Student: The target is small ribosomal subunit protein eS17: MGNIRQTNIKNISERLINNYQNVFSKDFEKNKHLVTKYSTIKSKVIRNRVAGYITRRMSLKTTITE

The starting antibody Fv, numbered sequentially along each chain, is: VH: QVQLQQPGAELVKPGASVKLSCKASGYTFTSYSMNWVKQRPGQGLEWIGNVFPFSGNTNYNEKFKNKATLTVDTSSSTAYMQLSSLTSDDSAFYYCVRDGLTGFAYWGQGTLVTVSA VL: EIVMTQAAPSVPVTPGESVSISCRSSKSLYHEYIARFMNWFLQRPGQSPQLLIYRVSNRLSGVPDRFSGSGSETAFTLRTSRVEAEDVGVYYCMQGFQIPATFGSGTKLELK

A model of the two together, with the target as the first chain:
């Protein structure tokens, strides 16, 4: 369950990031809205997990460059 | 009511730059991307690029990345597009358009830029 | 970039007729995780473009129910039944599936 679900969240998130360059940020609430707009996800739980992954990925990117 | 207010016209000389404004009202400015669209009179529509006001992130159509610069001033809820090195090919209507869940539902009335010697 | 093709530059109609306007994309606008951003606009003379249909088939609130949209991965249709004089103008399709967003060249709906 967890490993398979985490792989699906990662795959969805990475496809959104790759398809929509410079759309997402390190702001979770904004990213939630953007995931709703740009994806086919209907589940709020999955949408929130994807937005959380993207937010962390964007924040990690900033941390790495500092 | 969502409104995007643009000046009606700008007359500019070749080689100059112009900074077009789009003042937004009736919604939370930082929640939606602002997009810019070019239309030469009697011609079709071209997407120039967008800006996300909450982050400042921009995306440009490759065709316009050396022509247009998109910025925002969140304190005044205003989006700007600067067009540089103007030529007659830049004479057109320029629209600002708010993007949201229902897409490009809210358009400004457009600014007619006329580049004339 | 994705090219949007509207093969018909104009479509003559008689008021009360039904009409279909076609648009084709150079690449599929379908992905299992990505929303299908294909939109239709009407631009009446002297006006800004007006959104009619978003995400292939969703009619924007306030748009008359005589307008409908449908489509596959690459072929899209806007239909309007019982054409009225206010429906005259240029119809544009647009994809937002991939950056840069791109518009079709437009199809002018003209009264005979």
């Amino acid at each position: 369950m967890g490993n398979i679900r985490q792989t699906n969240i990662k795959n969805i998130s990475e496809r959104l990031i790759n398809n929509y360059q410079n759309v997402f940020s390190k702001d979770f609430e904004k990213n939630k809205h953007l995931v709703t707009k740009y994806s086919t996800i209907k589940s709020k739980v999955i949408r929130n997990r994807v937005a959380g992954y993207i937010t962390r990925r964007m924040s990690l990117k900033t941390t790495i460059t500092e | 009511q969502v409104q995007l207010q643009q000046p009606g016209a700008e007359l500019v000389k070749p080689g100059a730059s112009v900074k077009l404004s789009c003042k937004a009202s009736g919604y939370t400015f930082t929640s939606y991307s602002m997009n810019w669209v070019k239309q030469r009179p009697g011609q079709g529509l071209e997407w120039i690029g967008n800006v996300f006001p909450f982050s400042g992130n921009t995306n440009y159509n490759e065709k316009f990345k050396n022509k247009a610069t998109l910025t925002v001033d969140t304190s005044s809820s205003t989006a700007y597009m600067q067009l540089s090195s103007l030529t007659s090919d830049d004479s057109a209507f320029y629209y600002c358009v708010r993007d949201g869940l229902t897409g490009f539902a809210y358009w400004g009335q457009g600014t007619l830029v006329t580049v004339s010697a | 970039e994705i090219v949007m093709t509207q093969a018909a530059p104009s479509v003559p109609v008689t008021p009360g007729e039904s009409v279909s306007i076609s648009c084709r994309s150079s690449k599929s606008l379908y992905h299992e995780y990505i929303a299908r951003f294909m939109n239709w606009f009407l631009q009446r003379p002297g006006q800004s473009p007006q959104l009619l249909i978003y995400r292939v088939s969703n009619r924007l609130s306030g748009v008359p129910d005589r307008f409908s949209g449908s489509g596959s991965e690459t072929a899209f249709t806007l239909r309007t039944s019982r054409v009225e004089a206010e429906d005259v103008g240029v119809y544009y399709c647009m994809q937002g599936f991939q950056i840069p967003a791109t518009f079709g060249s437009g199809t002018k709906l003209e009264l005979k």

Tutor: Every structure and effect on binding here is computed, not measured.

Student: After heavy Ser31Asp + light His31Glu + light Phe37Leu + light Ala101Tyr, how well does the antibody bind?

Tutor: Probably better, making this the running best. Heavy Asp31 in CDR-H1 forms a salt bridge with target Lys30, which serine only grazed. In CDR-L1, light Glu31 replaces histidine's hydrogen bond and packing with a salt bridge to target Arg15. Light Leu37 keeps target Tyr38 but releases Lys37, and light Tyr101 brushes that same tyrosine. Charge pairing plausibly helps, though no mutation is isolated.

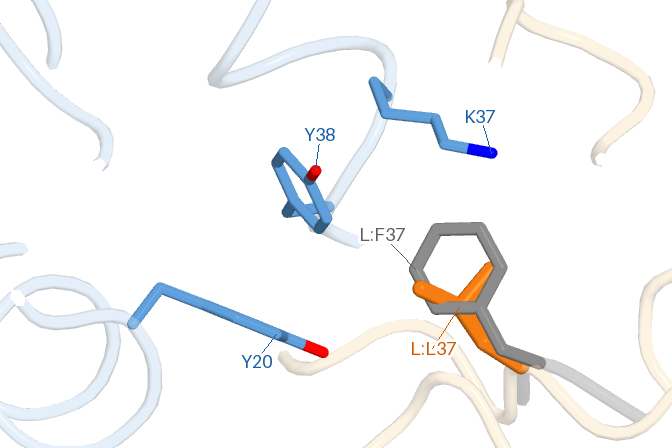
Light Phe37Leu beside target Tyr20, Lys37 and Tyr38, with the old side chain gray, the new orange and the target blue. Throughout, dashed lines are the polar contacts of just the one model drawn; the text counts only contacts that most of the models share.

Student: Does heavy Asp99Glu + light Arg55Met bind more tightly or more loosely than the running best?

Tutor: More loosely, by prediction. Heavy Glu99 in CDR-H3 keeps the salt bridge to target Lys37 and adds a hydrogen bond to Tyr38. In CDR-L2, however, methionine cannot replace arginine's hydrogen bonds to the target backbone at Thr36 and Lys37, which may outweigh that addition.

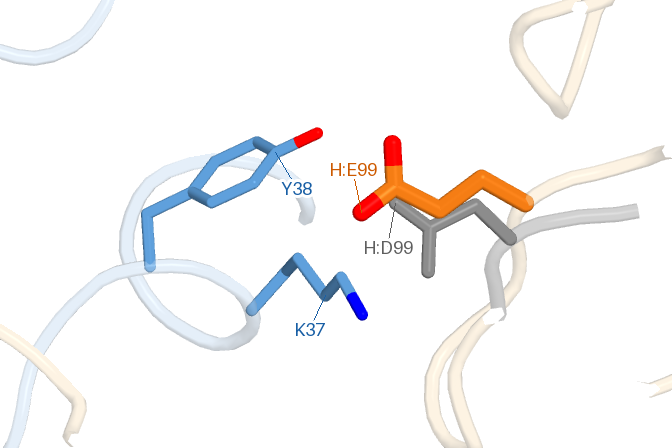
Heavy Asp99Glu beside target Lys37 and Tyr38.

Student: What happens to binding with light Tyr33Gly?

Tutor: Predicted binding decreases sharply. The backbone hydrogen bond to target Thr40 survives, but packing against Ile12 disappears. The ring probably covers that hydrophobic helix residue, and flexible glycine may also loosen CDR-L1.

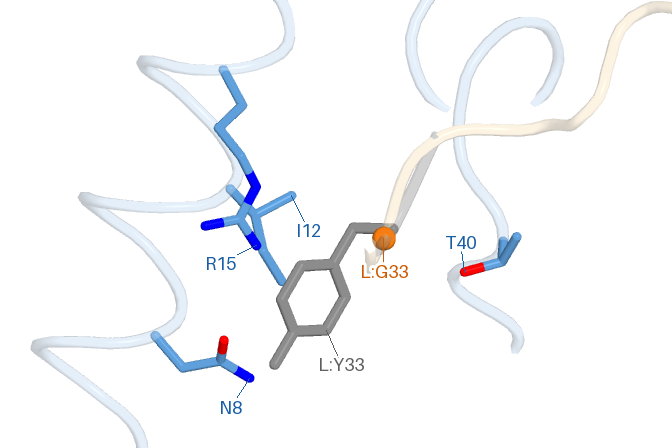
Light Tyr33Gly beside target Ile12 and Thr40.

Student: Gain, loss or no change from heavy Ser55Tyr + heavy Gly100Glu + heavy Gly103Asp + light Ala35Leu?

Tutor: A large predicted loss, with the antibody sitting differently. Heavy position 100 loses its backbone hydrogen bond to target Lys37, and light position 35 loses its own to target Tyr38. Larger side chains may prevent these close approaches.

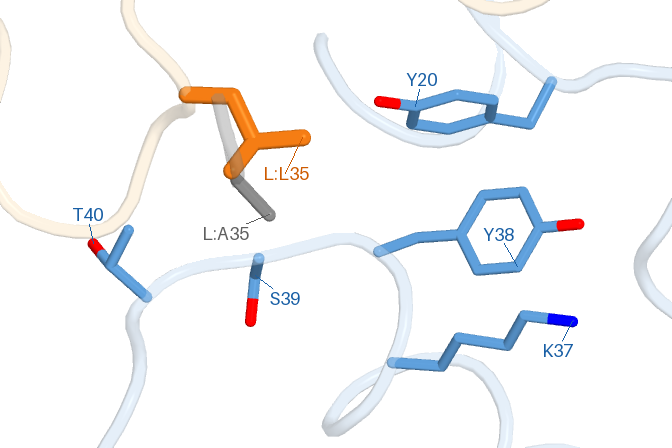
Light Ala35Leu beside target Tyr38 and Ser39.

Student: How well does it bind after heavy Ser55Glu + heavy Gly103Lys + light Tyr33Phe + light Ala35Val?

Tutor: Probably far less well. In an altered pose, heavy Glu55 pairs with target Lys61 and light Phe33 meets target Ile12, Ile41 and Ile46. Light Val35 lacks alanine's backbone bond to target Tyr38, again suggesting limited room, though the cause is not isolated.

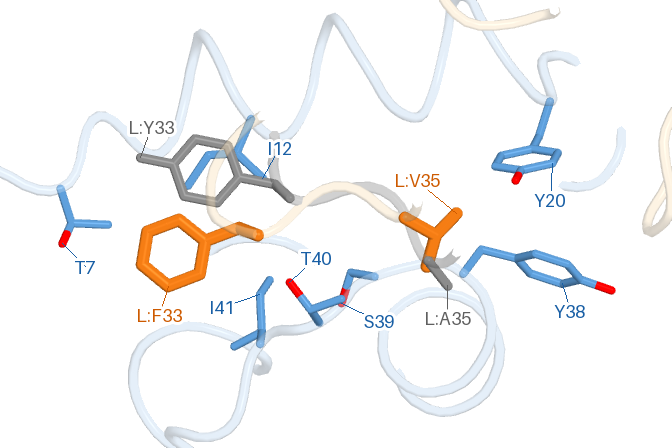
Light Tyr33Phe + light Ala35Val beside target Ile12, Tyr38 and Thr40.

Student: Is binding tighter or looser with heavy Phe54Tyr + light Tyr33His?

Tutor: Much looser, in the model. Heavy Tyr54 in CDR-H2 leaves target Asp27 and hydrogen-bonds to the Val23 backbone, while nearby heavy-chain contacts with target Lys30, His33 and Leu34 vanish. Light His33 keeps tyrosine's contacts, though its smaller, more polar ring may suit target Ile12 less.

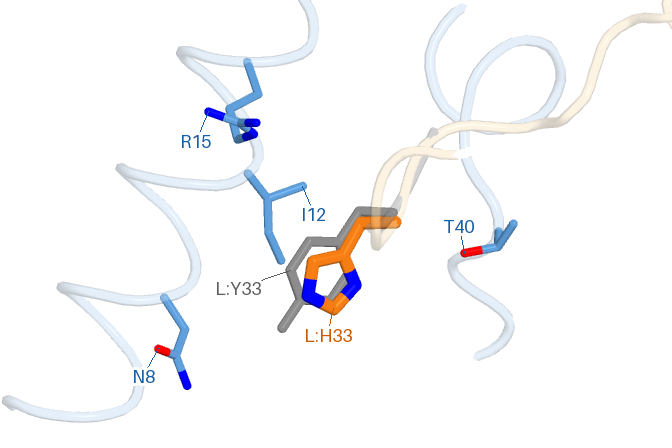
Light Tyr33His beside target Ile12 and Thr40.

Student: What does heavy Phe54Glu + heavy Asp99Glu do to binding?

Tutor: It is expected to fall steeply. Heavy Glu54 puts a negative charge beside target Asp27, where phenylalanine packed, so repulsion is a likely contributor. Heavy Glu99 retains the salt bridge to target Lys37 but could share the blame.

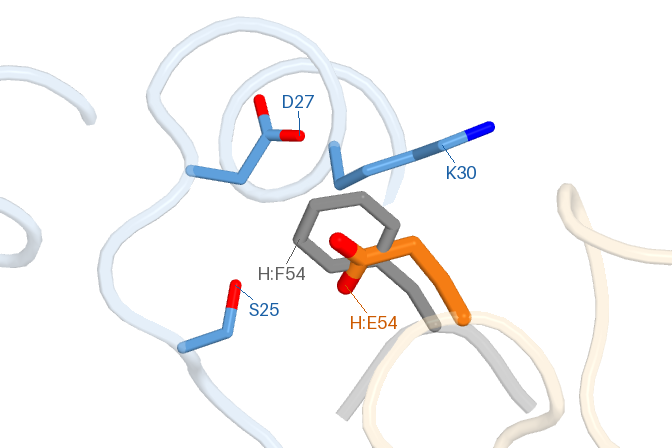
Heavy Phe54Glu beside target Ser25, Asp27 and Lys30.

Student: Gain or loss from heavy Phe52Met + heavy Leu101Glu + light Glu31Leu + light Tyr33Ser?

Tutor: A large computed loss. Light Leu31 still touches target Arg15 but cannot form a salt bridge. Heavy Met52 loses target Leu34, and heavy Glu101 stops packing against target Lys37. Lost charge pairing and poorer hydrophobic cover may both matter.

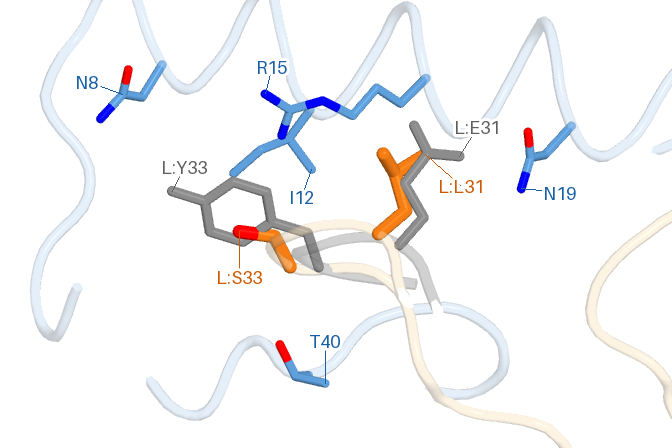
Light Tyr33Ser + light Glu31Leu beside target Ile12, Arg15 and Thr40.

Student: After heavy Thr28Ile + light Tyr33Glu + light Ile34Trp + light Phe97Trp, how well does it bind?

Tutor: Probably far less well. No reliable pose emerges, so the new contacts are unknown. Light Tyr33 lay against target Ile12, and light Ile34 against target Arg15, Leu16 and Tyr20, surfaces where charge or bulk may fit poorly.

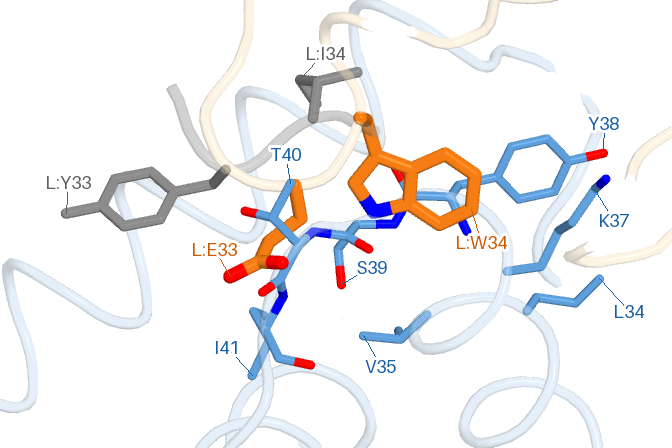
Light Ile34Trp + light Tyr33Glu laid onto the earlier pose, with target Tyr38, Ser39 and Thr40.

Student: Tighter or looser with heavy Asp31Leu + light Glu31His + light Leu37Phe + light Pro100Gln?

Tutor: Far looser is the prediction, and the placement is uncertain. The acids that paired with target Lys30 and Arg15 are both removed, which fits the idea that those salt bridges help.

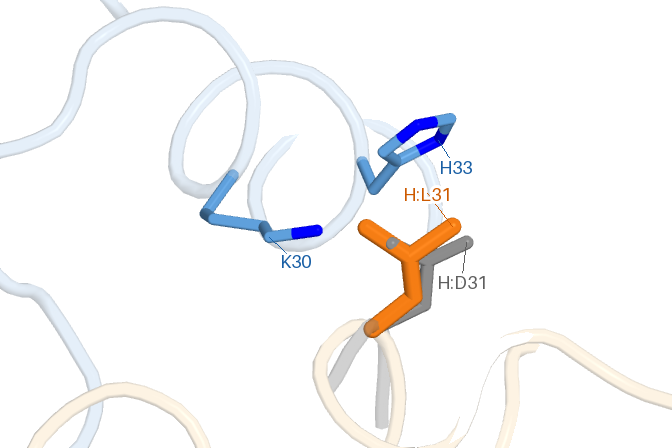
Heavy Asp31Leu laid onto the earlier pose, with target Lys30 and His33.

Student: What happens with heavy Leu101Met + light Phe97Gln?

Tutor: Modelled binding decreases greatly. Heavy Met101 packs against target Thr36 and Lys37 as leucine did, but light Gln97 in CDR-L3 loses the backbone hydrogen bonds to target Asn19 and Tyr20. Phenylalanine may hold that backbone in place, although some heavy-chain contacts also disappear.

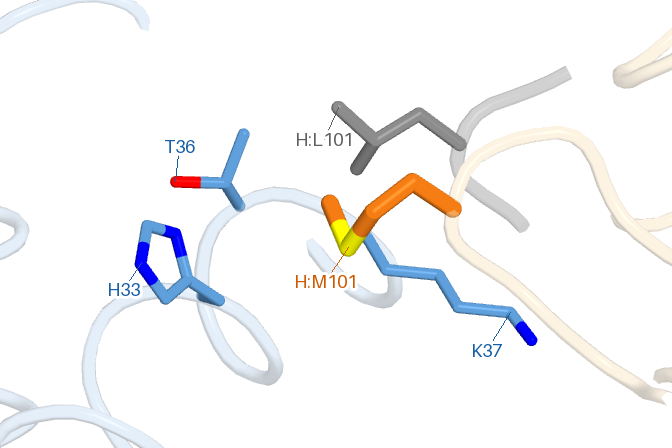
Heavy Leu101Met beside target His33, Thr36 and Lys37.

Student: Gain, loss or no change from light Ile34Leu?

Tutor: Essentially no predicted change, so it is not kept. Leucine retains target Leu16 and trades Arg15 and Tyr20 for Asn19, apparently an even exchange between similar hydrophobic side chains.

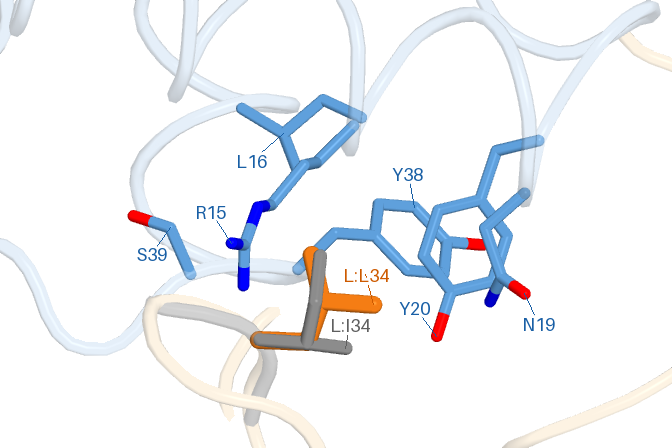
Light Ile34Leu beside target Arg15, Leu16, Asn19 and Tyr20.

Student: How well does it bind after light Gln98Arg?

Tutor: Probably better, and this becomes the running best. Glutamine made no lasting contact from CDR-L3, whereas arginine packs against target Asn19 and hydrogen-bonds to it. Its longer reach likely brings a donor to that amide.

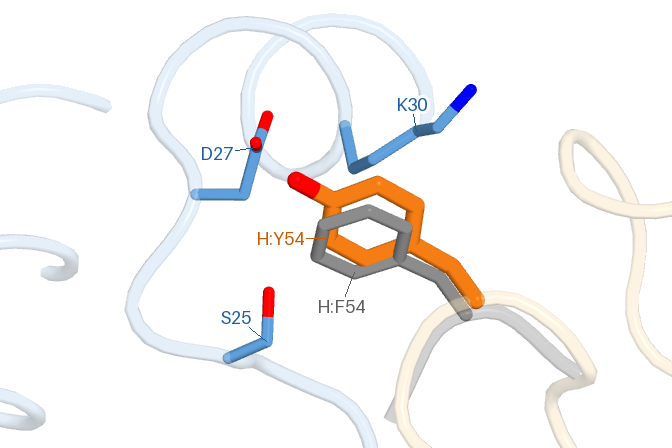
Heavy Phe54Tyr laid onto the earlier pose, with target Ser25, Asp27 and Lys30.

Student: Is binding tighter or looser with heavy Phe54Tyr + heavy Asn59Asp + heavy Asp99Ser + heavy Gly100Gln, a design that comes just before light Gln98Arg and starts from the same running best?

Tutor: Much looser, by prediction, with no dependable pose. Serine cannot keep heavy Asp99's salt bridge to target Lys37, and replacing heavy Gly100 may disturb the backbone bond to that lysine. Only light Gln98Arg is carried forward.

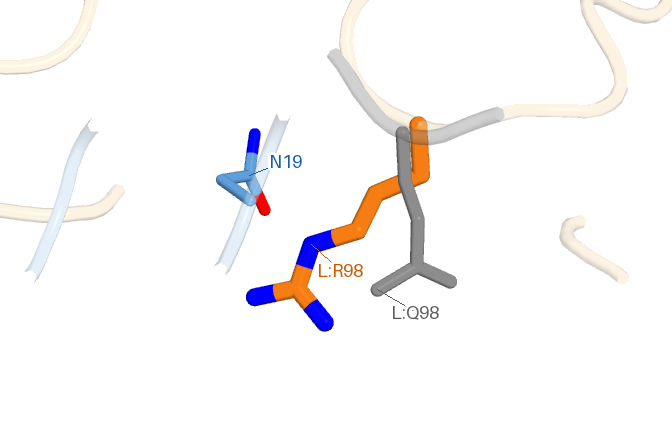
Light Gln98Arg beside target Asn19.

Student: What happens on adding heavy Ser55Thr + light Ile34Leu?

Tutor: Predicted binding increases, and both join the running best. Heavy Thr55, with its extra methyl, packs against target Ser25, which serine only skimmed. Light Leu34 covers target Arg15 and Leu16 as well as the Asn19 and Tyr20 that isoleucine touched in this background. Leucine alone was neutral earlier, hinting at threonine, but light Arg98 has arrived since, so credit remains uncertain.

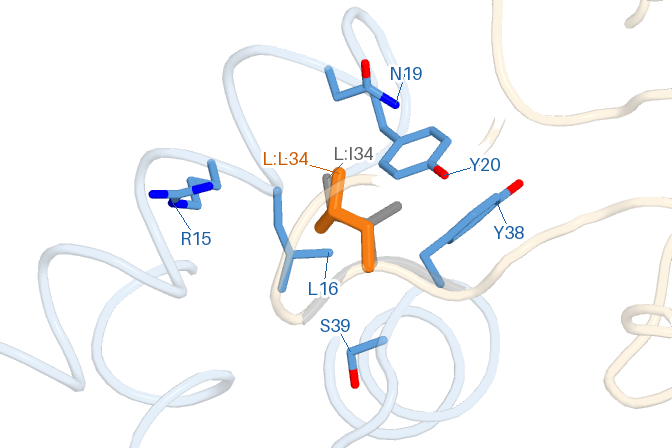
Light Ile34Leu beside target Arg15, Leu16, Asn19 and Tyr20.

Student: Gain, loss or no change from heavy Gly100Arg?

Tutor: A large predicted loss. The backbone bond to target Lys37 persists, and only heavy Thr30's hydrogen bond to target Lys30 goes, so contacts explain little. CDR-H3 may need glycine's small size or flexibility.

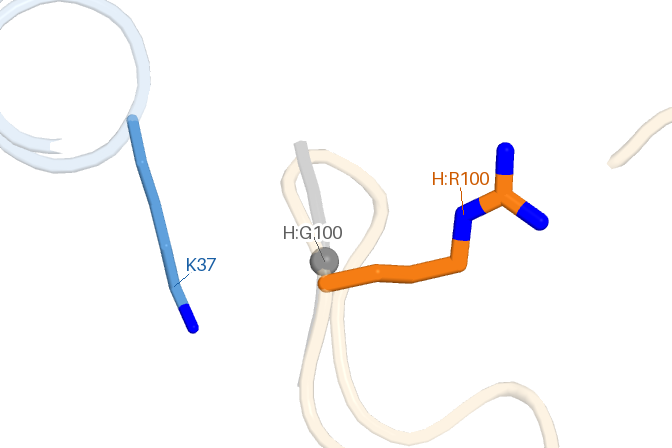
Heavy Gly100Arg beside target Lys37.

Student: After heavy Phe52Ile + heavy Asn59Leu + light Ala35Leu + light Phe97Leu, how well does it bind?

Tutor: Probably far less well, and it cannot be placed reliably. The replaced residues packed against target Val23 and hydrogen-bonded to Asn22, Tyr38 and Asn19, respectively. Crowding at light position 35 is one possible cause among several.

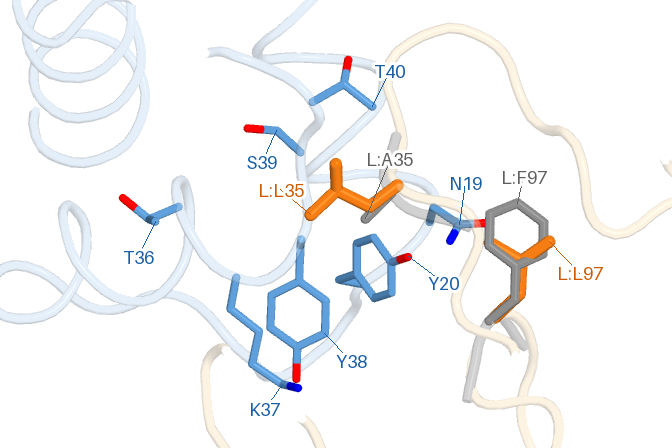
Light Ala35Leu + light Phe97Leu laid onto the earlier pose, with target Asn19, Tyr20 and Tyr38.

Student: Tighter or looser with heavy Phe52Trp + heavy Phe54Val + light Leu34Phe + light Leu37Glu?

Tutor: Looser, in the model. Heavy Trp52 reaches more of the target and light Phe34 keeps leucine's partners, but heavy Val54 loses target Ser25 and Asp27. Light Glu37 trades packing against target Tyr20 and Tyr38 for a salt bridge to Lys37, which may not repay placing a charge beside those rings.

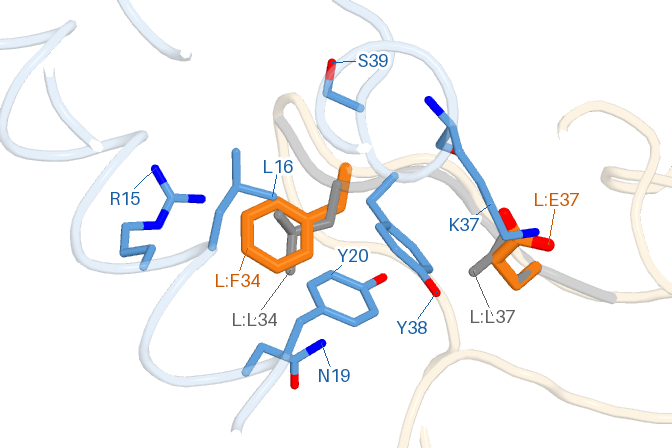
Light Leu34Phe + light Leu37Glu beside target Tyr20, Lys37 and Tyr38.

Student: Which design is best overall?

Tutor: The one carrying heavy Ser31Asp + heavy Ser55Thr + light His31Glu + light Ile34Leu + light Phe37Leu + light Gln98Arg + light Ala101Tyr. It is predicted to bind far better than the start, with a confidently modelled interface.

Its sequence is: VH: QVQLQQPGAELVKPGASVKLSCKASGYTFTDYSMNWVKQRPGQGLEWIGNVFPFTGNTNYNEKFKNKATLTVDTSSSTAYMQLSSLTSDDSAFYYCVRDGLTGFAYWGQGTLVTVSA VL: EIVMTQAAPSVPVTPGESVSISCRSSKSLYEEYLARLMNWFLQRPGQSPQLLIYRVSNRLSGVPDRFSGSGSETAFTLRTSRVEAEDVGVYYCMQGFRIPYTFGSGTKLELK

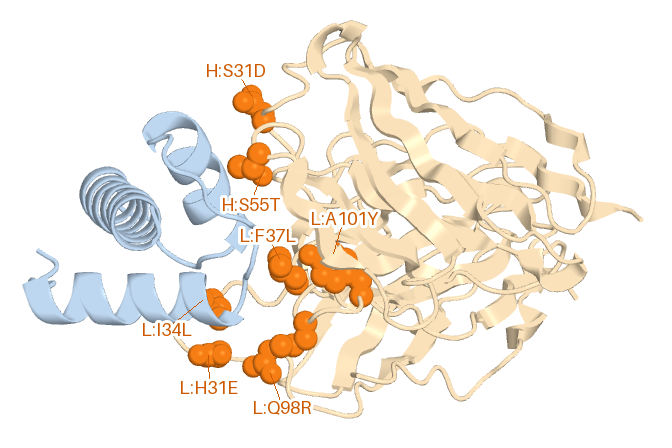
The whole final complex, with the target pale blue, the binder pale orange and side chains that differ from the start as orange spheres.

Student: What does this target want from a binder?

Tutor: The predictions favor acids facing its basic residues: heavy Asp31 at target Lys30, heavy Asp99 at target Lys37 and light Glu31 at target Arg15. They also favor a long hydrogen-bond donor, light Arg98, at target Asn19, and the ring of light Tyr33 over target Ile12.

With less certainty, since most were changed in groups, they favor phenylalanine at heavy 52, heavy 54 and light 97, leucine at heavy 101, light 34 and light 37, and threonine at heavy 55. Small heavy Gly100 and light Ala35, together with light Arg55, supply hydrogen bonds around target Lys37 and Tyr38.

They disfavor enlarging those small residues, stripping the light Tyr33 side chain, putting an acid beside target Asp27, or trading packing against the target's tyrosines for a charge.